The target is a nucleotidyltransferase domain-containing protein from Methanomicrobiales, possibly just one domain of it. The site combines two helical stretches, a strand between them and nearby loops, mixing acidic and hydrophobic side chains.

Target sequence: MGKPVLTELFKTEERIRILRYVAGQRQVTTTAVAGATETSKPLVSRYLRLLVKGGFCTQRGRAYTWNENARSLAVKRLLNIDLLAAAVPLPEWSRGIGIYGSYAEGTNTADSDLDLWVLVDEYTPDLEIPAARVEKDASAAAGTEANLLILTPERLSDLRETDQPFYTSLIRSSVTLEGASIDNA

The binder is a nanobody, starting from: QVQLVESGGGLVQAGGSLRLSCAVSGRPASLYLMGWFRQAPGKEREFVAGISPYGVLTYVADSAKGRFTISRDNAKNSVYLQMDSLKPEDTALYYCAAVLPFNLRGIGNEKKYDYWGQGTQVTVSS

The predicted pose of the binder on its target:
Amino acid sequence: MGKPVLTELFKTEERIRILRYVAGQRQVTTTAVAGATETSKPLVSRYLRLLVKGGFCTQRGRAYTWNENARSLAVKRLLNIDLLAAAVPLPEWSRGIGIYGSYAEGTNTADSDLDLWVLVDEYTPDLEIPAARVEKDASAAAGTEANLLILTPERLSDLRETDQPFYTSLIRSSVTLEGASIDNA
Amino acid sequence: QVQLVESGGGLVQAGGSLRLSCAVSGRPASLYLMGWFRQAPGKEREFVAGISPYGVLTYVADSAKGRFTISRDNAKNSVYLQMDSLKPEDTALYYCAAVLPFNLRGIGNEKKYDYWGQGTQVTVSS
């Protein structure tokens, strides 16, 4: 069996830094990864070969492409949740917070926005500044533009009735980071 | 099925004022982050101003700062763009746009807006 064990995949902080970068790009080279992660080329080269052998990447020439198979999607989802759960804690004014879209599915690329939702009992004017802070913090943590959708039970019901394609997509991809979920509505 | 209808455009002399209105129907306006965009002939559509669902936060593009003011009256399901000290370079077709996700960092990105009006023409003569 030529596939790496999980311990080799996550063995060191350096390897995890490389993994987060590679999984977030469409395509990389050893040189680009070494520069981006401030890691030596020999270490990056060994780890990229391990990722290829494990089926997470495909190599063509000097280029490595992140695959979208079941294990690669699961790893990227884990990395996304681990990052965002720490960076985007449940706001005191909300009942729940989560992600949807490509970050929730593990299909995000360097060009992807981060889609978040927050569930509140009632939308009020005094939530607008605190919600902007959540969006800003999430954007900083993910290194990409973050979009925060503020939901109430009433807004969820309205979406279900008036924009069913969006509602279905939201519910289907939703991952709750903390607190109450939105998929029980 | 929210619908947006702009009005208040027209011909005005440089230095003059216009007030554009965006009537929101089908859904309450307070559900949406709203923006004004404009497109001059031969140019790309550009952001003018944006406003949060209750108007606590507003943003105005640098080209319009100090001259344009965005506001809303949710009781009337309407969003407004007050345009003062108009210049010939403000000549454009002005669009109202709406989106459900609250996204202040992307307020100037037209690709974030799901619903658009047909536009109202503003022409500023010298």
């Amino acid at each position: 069996m030529g596939k790496p064990v999980l311990t080799e995949l996550f063995k060191t902080e350096e390897r995890i830094r490389i993994l987060r970068y590679v999984a977030g790009q469409r395509q990389v080279t050893t040189t680009a990864v070494a520069g981006a992660t401030e890691t030596s080329k020999p270490l990056v080269s060994r780890y990229l070969r391990l990722l290829v052998k494990g089926g997470f990447c495909t190599q063509r020439g000097r280029a490595y492409t992140w695959n979208e198979n079941a294990r690669s999607l699961a790893v990227k989802r884990l990395l996304n949740i681990d990052l965002l759960a720490a960076a985007v804690p449940l706001p005191e004014w909300s009942r729940g917070i989560g992600i949807y879209g490509s970050y929730a599915e593990g299909t995000n690329t360097a060009d992807s926005d981060l889609d978040l939702w927050v569930l509140v009992d009632e939308y009020t004017p005094d939530l607008e500044i605190p919600a902007a802070r959540v969006e800003k913090d999430a954007s900083a943590a993910a290194g990409t533009e973050a979009n925060l959708l503020i939901l109430t039970p009433e807004r969820l019901s309205d979406l279900r009735e008036t924009d069913q394609p969006f509602y279905t997509s939201l519910i289907r991809s939703s991952v709750t980071l903390e607190g109450a979920s939105i998929d029980n509505a | 099925q929210v619908q947006l209808v702009e009005s208040g455009g027209g011909l005005v002399q440089a230095g003059g004022s216009l007030r554009l209105s965006c009537a929101v129907s089908g859904r309450p306006a307070s559900l949406y982050l709203m923006g004004w965009f404009r497109q001059a002939p031969g140019k790309e559509r550009e952001f003018v101003a944006g406003i949060s669902p209750y108007g606590v936060l507003t943003y105005v593009a640098d080209s319009a700062k100090g001259r344009f003011t965005i506001s809303r009256d949710n009781a009337k399901n309407s969003v407004y763009l007050q345009m003062d000290s108009l210049k010939p370079e403000d000549t454009a077709l002005y669009y109202c746009a709406a989106v459900l996700p609250f996204n202040l960092r992307g307020i100037g990105n037209e690709k974030k807006y799901d619903y658009w009006g047909q536009g109202t023409q503003v022409t500023v003569s010298s």

Numbering runs sequentially along each chain, with no antibody scheme. All structures and binding outcomes here are in silico predictions, not measurements. Each step mutates the parent, meaning the best design so far.

The first step is L57G in CDR2, where leucine rests against the target's Ile129. The mutation is predicted to diminish binding. Gly57 only grazes the target's Glu128, and binder Phe102 loses target Ala132. Two new hydrogen bonds elsewhere apparently don't make up for the lost packing.

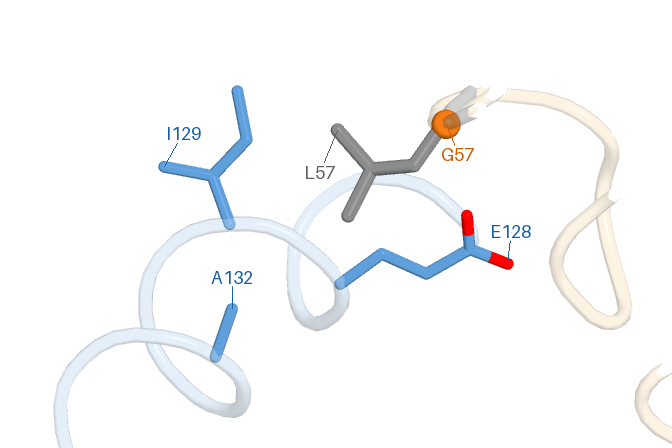
L57G near target Glu128, Ile129 and Ala132, with the old side chain gray, the new one orange and the target blue. In every panel, a dashed line is a polar contact in that particular model; the description keeps to bonds found in a majority of the models.

S52K replaces a CDR2 serine that hydrogen-bonds to the target's Glu128. The modelled interface deteriorates sharply, and no reliable pose emerges. Lysine could in principle pair with glutamate, but it is probably too long for this spot.

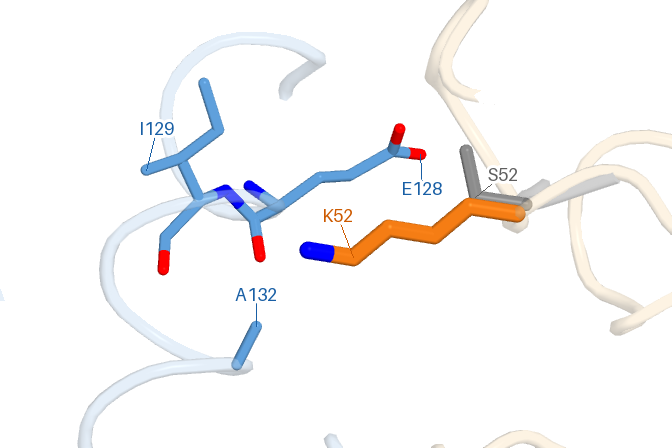
S52K laid onto the parent's pose, beside target Glu128, Ile129 and Ala132.

Next comes P53I+L57Y+N103R. In CDR2, Pro53 touches target Tyr123 and Leu57 touches Ile129, while Asn103 in CDR3 packs against and hydrogen-bonds to target Asn147. This variant is far less likely to bind, by the model. It cannot be placed with confidence. Three larger side chains may crowd the interface, but none can be singled out.

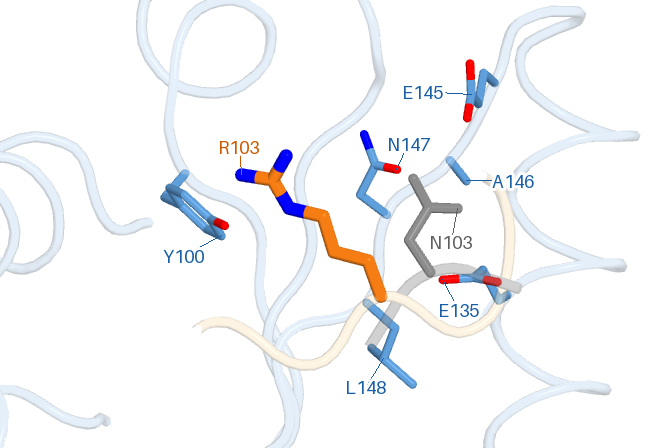
N103R with target Glu135, Glu145, Asn147 and neighbours.

L104Y changes a CDR3 leucine that lies on target Ala132 and bonds through its backbone to Glu135. Predicted binding is essentially unchanged, so the parent stays. Tyrosine keeps both contacts, suggesting there is room for a ring but little to gain.

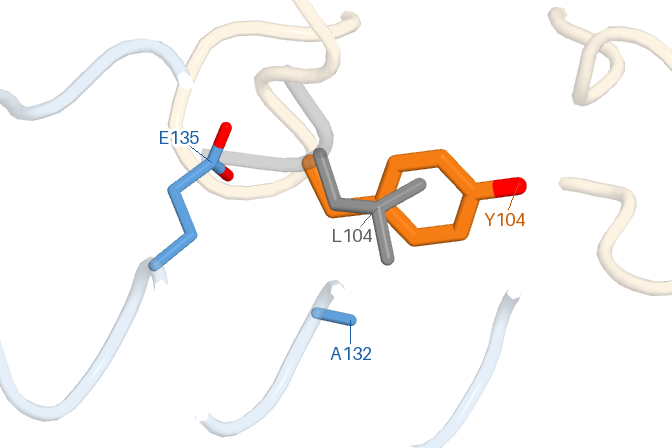
L104Y beside target Ala132 and Glu135.

P101E+N103I alters two CDR3 residues: a proline that only brushes target Tyr100, Leu148 and Leu149, and the asparagine bonded to target Asn147. The modelled interface improves, and this becomes the parent. Glu101 hydrogen-bonds to the target's Tyr100 and packs against Asn147 and Leu149, despite the like charge of nearby Asp115. Ile103 still touches Asn147, and binder Lys112 gains a hydrogen bond to it, while binder Arg105 loses one to Ser139. Closer packing along the strand may explain the gain, though either mutation could be responsible.

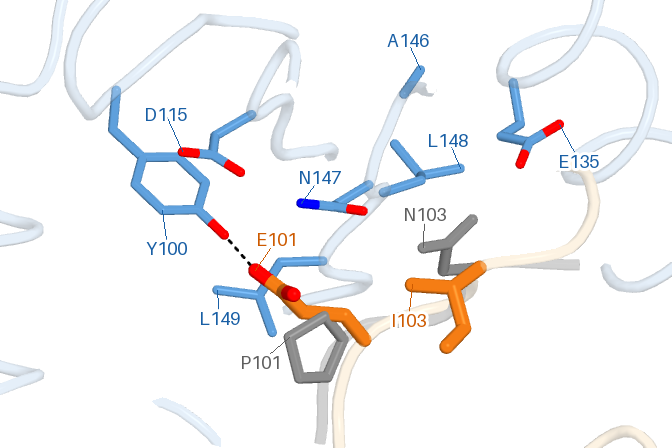
P101E+N103I among target Tyr100, Asp115, Asn147 and Leu149.

S52Y puts an aromatic ring in place of the serine bonded to target Glu128. It is predicted to diminish binding severely, leaving no trustworthy pose. Tyrosine still offers a hydroxyl, so bulk is the likely problem.

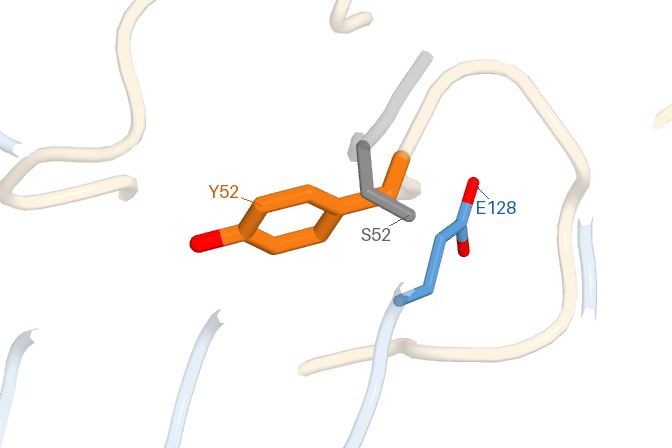
S52Y next to target Glu128.

In I103T+N109W, both in CDR3, the isoleucine sits against target Asn147 and the asparagine hardly reaches Glu145. The modelled interface deteriorates badly. Thr103 only skims the target, and Trp109 finds no stable partner. Binder Glu101 and Phe102 lose packing on the strand, and Lys112 loses its salt bridge to target Glu145. Either mutation may have unsettled the loop.

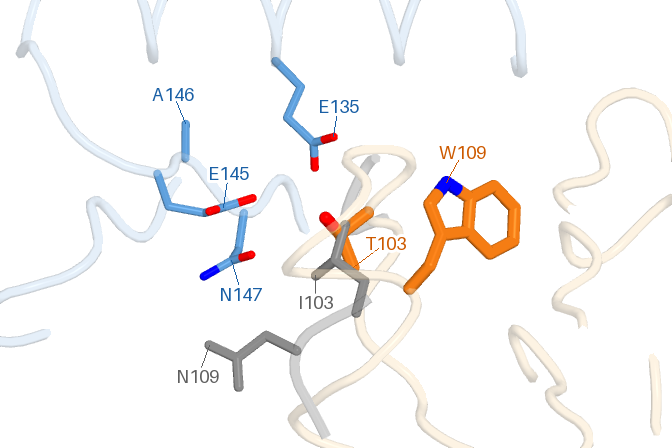
I103T+N109W near target Glu135, Glu145, Ala146 and Asn147.

L100I+R105K makes two conservative CDR3 swaps. Leu100 contacts target Leu149 and Leu159, and Arg105 touches Ser139 and bonds through its backbone to Glu135. The pair is about as likely to bind as the parent, by the model, and is not kept. Ile100 holds only Leu149, Lys105 shifts to Glu145, and binder Glu101 loses Leu149. Similar chemistry seems to allow some reshuffling.

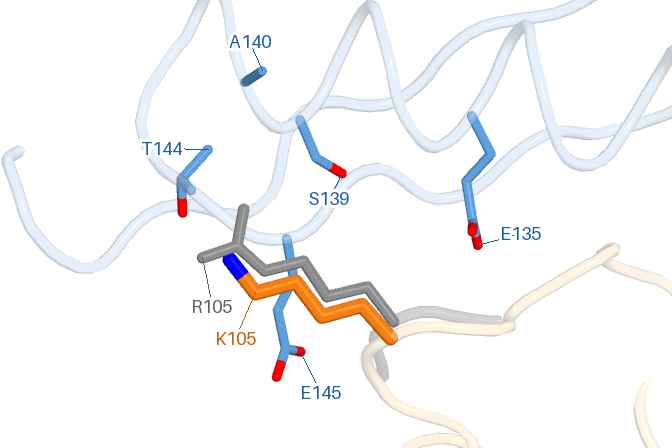
R105K with target Glu135, Ser139 and Glu145.

Y54A+L100I+L104F spans two loops. Tyr54 in CDR2 lies against target Tyr123 and Pro125, with a backbone bond to Glu128. Leu100 meets target Leu149 and Leu159, and Leu104 meets Ala132 and Glu135. The combination is predicted to boost binding, and all three carry forward. Ala54 keeps Pro125 and its backbone bond, Ile100 keeps Leu149, and Phe104 keeps the backbone bond to Glu135. Each actually loses a contact, while binder Leu57 gains Glu128 and Arg105 gains Lys136. The loops may seat better, but the contacts don't clearly explain the result.

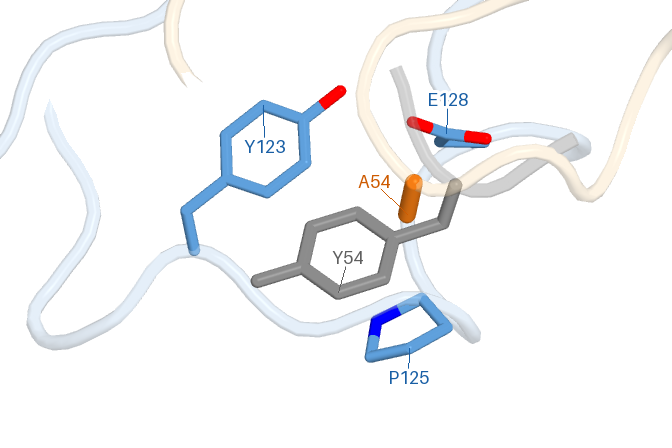
Y54A beside target Tyr123, Pro125 and Glu128.

S52H swaps the serine bonded to target Glu128 for another potential hydrogen-bond donor. The variant is much less likely to bind, by the model, and has no dependable pose. Like lysine and tyrosine, histidine is probably too big.

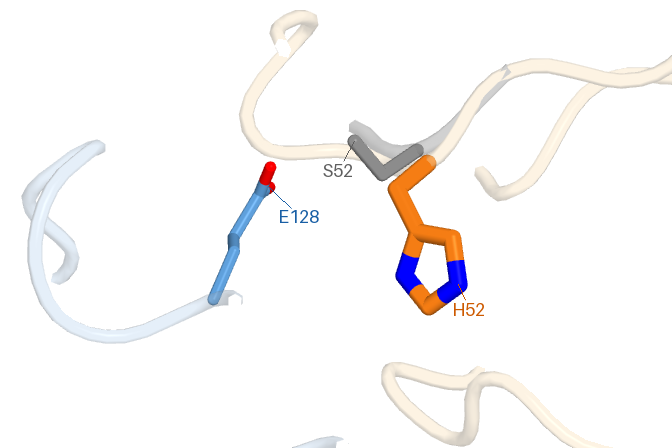
S52H laid onto the parent's pose, next to target Glu128.

E101R reverses the charge of a residue that bonds to target Tyr100, touches Leu149 and sits near Asp115. The modelled interface holds level, and glutamate stays. Arg101 packs against Asn147 instead. Removing the repulsion may offset the lost hydrogen bond, or charge may matter little here.

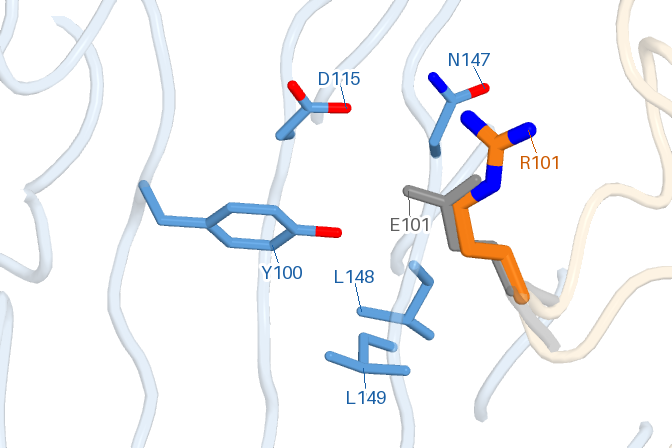
E101R among target Tyr100, Asp115, Asn147 and Leu149.

V56G+F104L trims a CDR2 valine nestled against target Pro125, Glu128 and Ile129, and restores leucine where Phe104 has a backbone bond to Glu135. Together they are predicted to diminish binding. Gly56 retains only its backbone bond to Glu128. Leu104 packs against Ala132 and Glu135, while binder Arg105 trades its Glu135 and Lys136 packing for Ser139. Losing the valine's hydrophobic cover is a plausible cause, though it isn't tested alone.

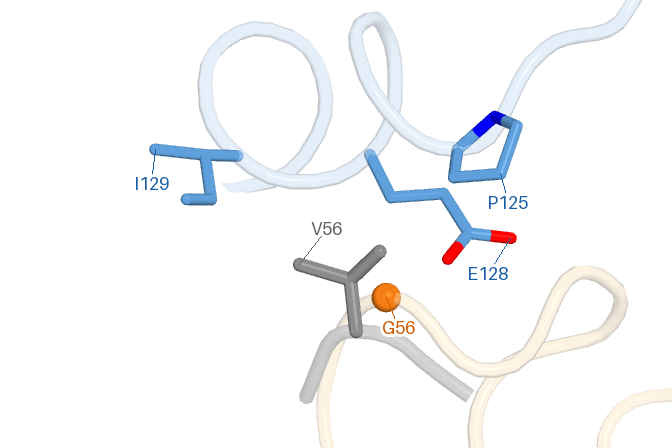
V56G with target Pro125, Glu128 and Ile129.

P53V+F102I changes the proline on target Tyr123 and a CDR3 phenylalanine that touches target Glu128, Ala131, Ala132, Leu148 and Ile150. The modelled interface deteriorates steeply. Val53 still meets Tyr123, and Ile102 keeps the backbone-to-backbone bond with Leu148, but its packing shrinks to Ile150. Isoleucine probably cannot bridge helix and strand as the ring does, although losing proline's rigidity could also contribute.

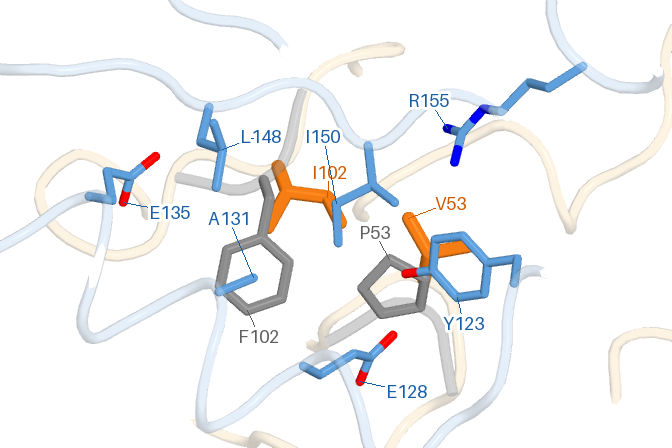
F102I+P53V with target Tyr123, Glu128, Ala131, Leu148 and Ile150.

P28L replaces a CDR1 proline that has no lasting contact with the target. The mutant is more likely to bind, by the model, and becomes the parent. Leu28 packs against target Arg155 and Asp158. Binder Arg27 adds a salt bridge to Glu161 and Leu31 reaches Tyr123, while Glu101 moves away from target Tyr100 and Asp115. Leucine likely helps by covering the aliphatic parts of charged side chains and letting CDR1 settle against this helix.

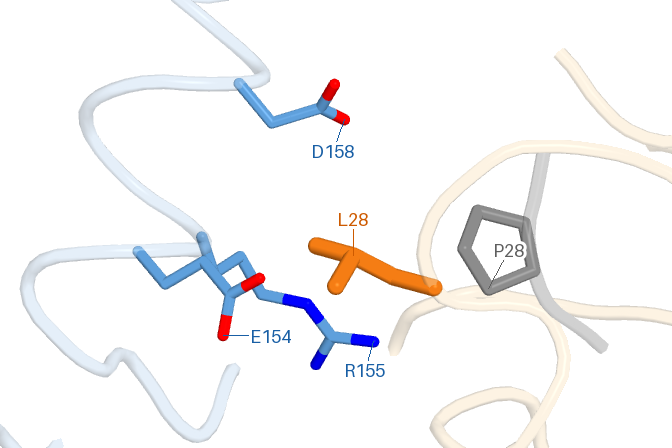
P28L against target Glu154, Arg155 and Asp158.

F104Y adds a hydroxyl to the residue whose backbone bonds to target Glu135. Predicted binding stays about the same, so phenylalanine remains. Tyr104 keeps that bond and touches Ala132, again suggesting a tolerant position.

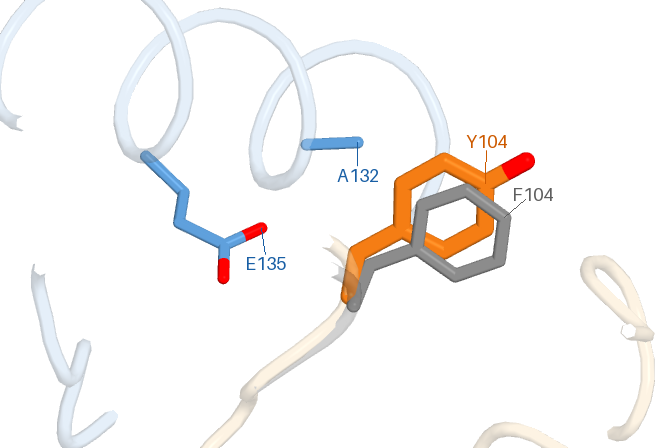
F104Y beside target Ala132 and Glu135.

The best design overall is P28L+Y54A+L100I+P101E+N103I+L104F. It has a confidently modelled interface and is predicted to bind far better than the starting nanobody.

Its sequence is: QVQLVESGGGLVQAGGSLRLSCAVSGRLASLYLMGWFRQAPGKEREFVAGISPAGVLTYVADSAKGRFTISRDNAKNSVYLQMDSLKPEDTALYYCAAVIEFIFRGIGNEKKYDYWGQGTQVTVSS

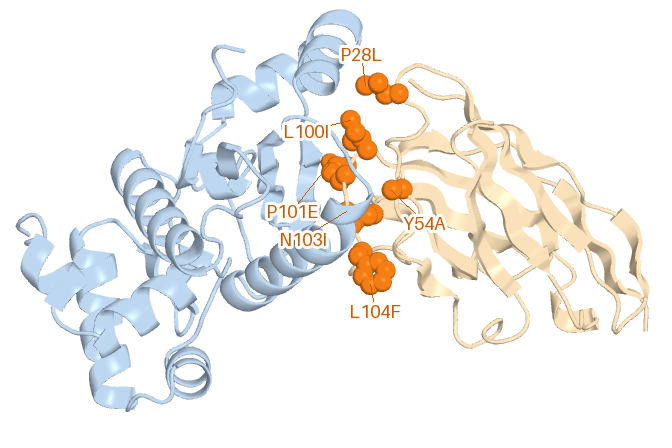
The whole final complex, with the target pale blue, the binder pale orange and the mutated side chains as orange spheres.

For this target, the predictions favor a CDR3 with aromatic Phe102 spanning the helix at Ala131 and Ala132 and the strand at Leu148 and Ile150. Around it, they favor aliphatic residues at binder positions 100 and 103, against target Leu149 and Asn147, and Lys112 pairing with target Asp113 and Glu145. Binder position 101 accepts either charge, and 104 accepts leucine or an aromatic ring.

In CDR2, they favor a small Ser52 bonded to target Glu128, Pro53 on Tyr123, and hydrophobic Val56 and Leu57 over the start of that helix, while alanine suffices at 54. In CDR1, they favor Leu28 against target Arg155 and Asp158, with Arg27 reaching Asp158 and Glu161.

The clearest things to avoid, by the model, are bulk at binder position 52 and glycine at 57. Shrinking the side chain at 56, 102 or 103 also looks risky, though that evidence comes only from combined mutations.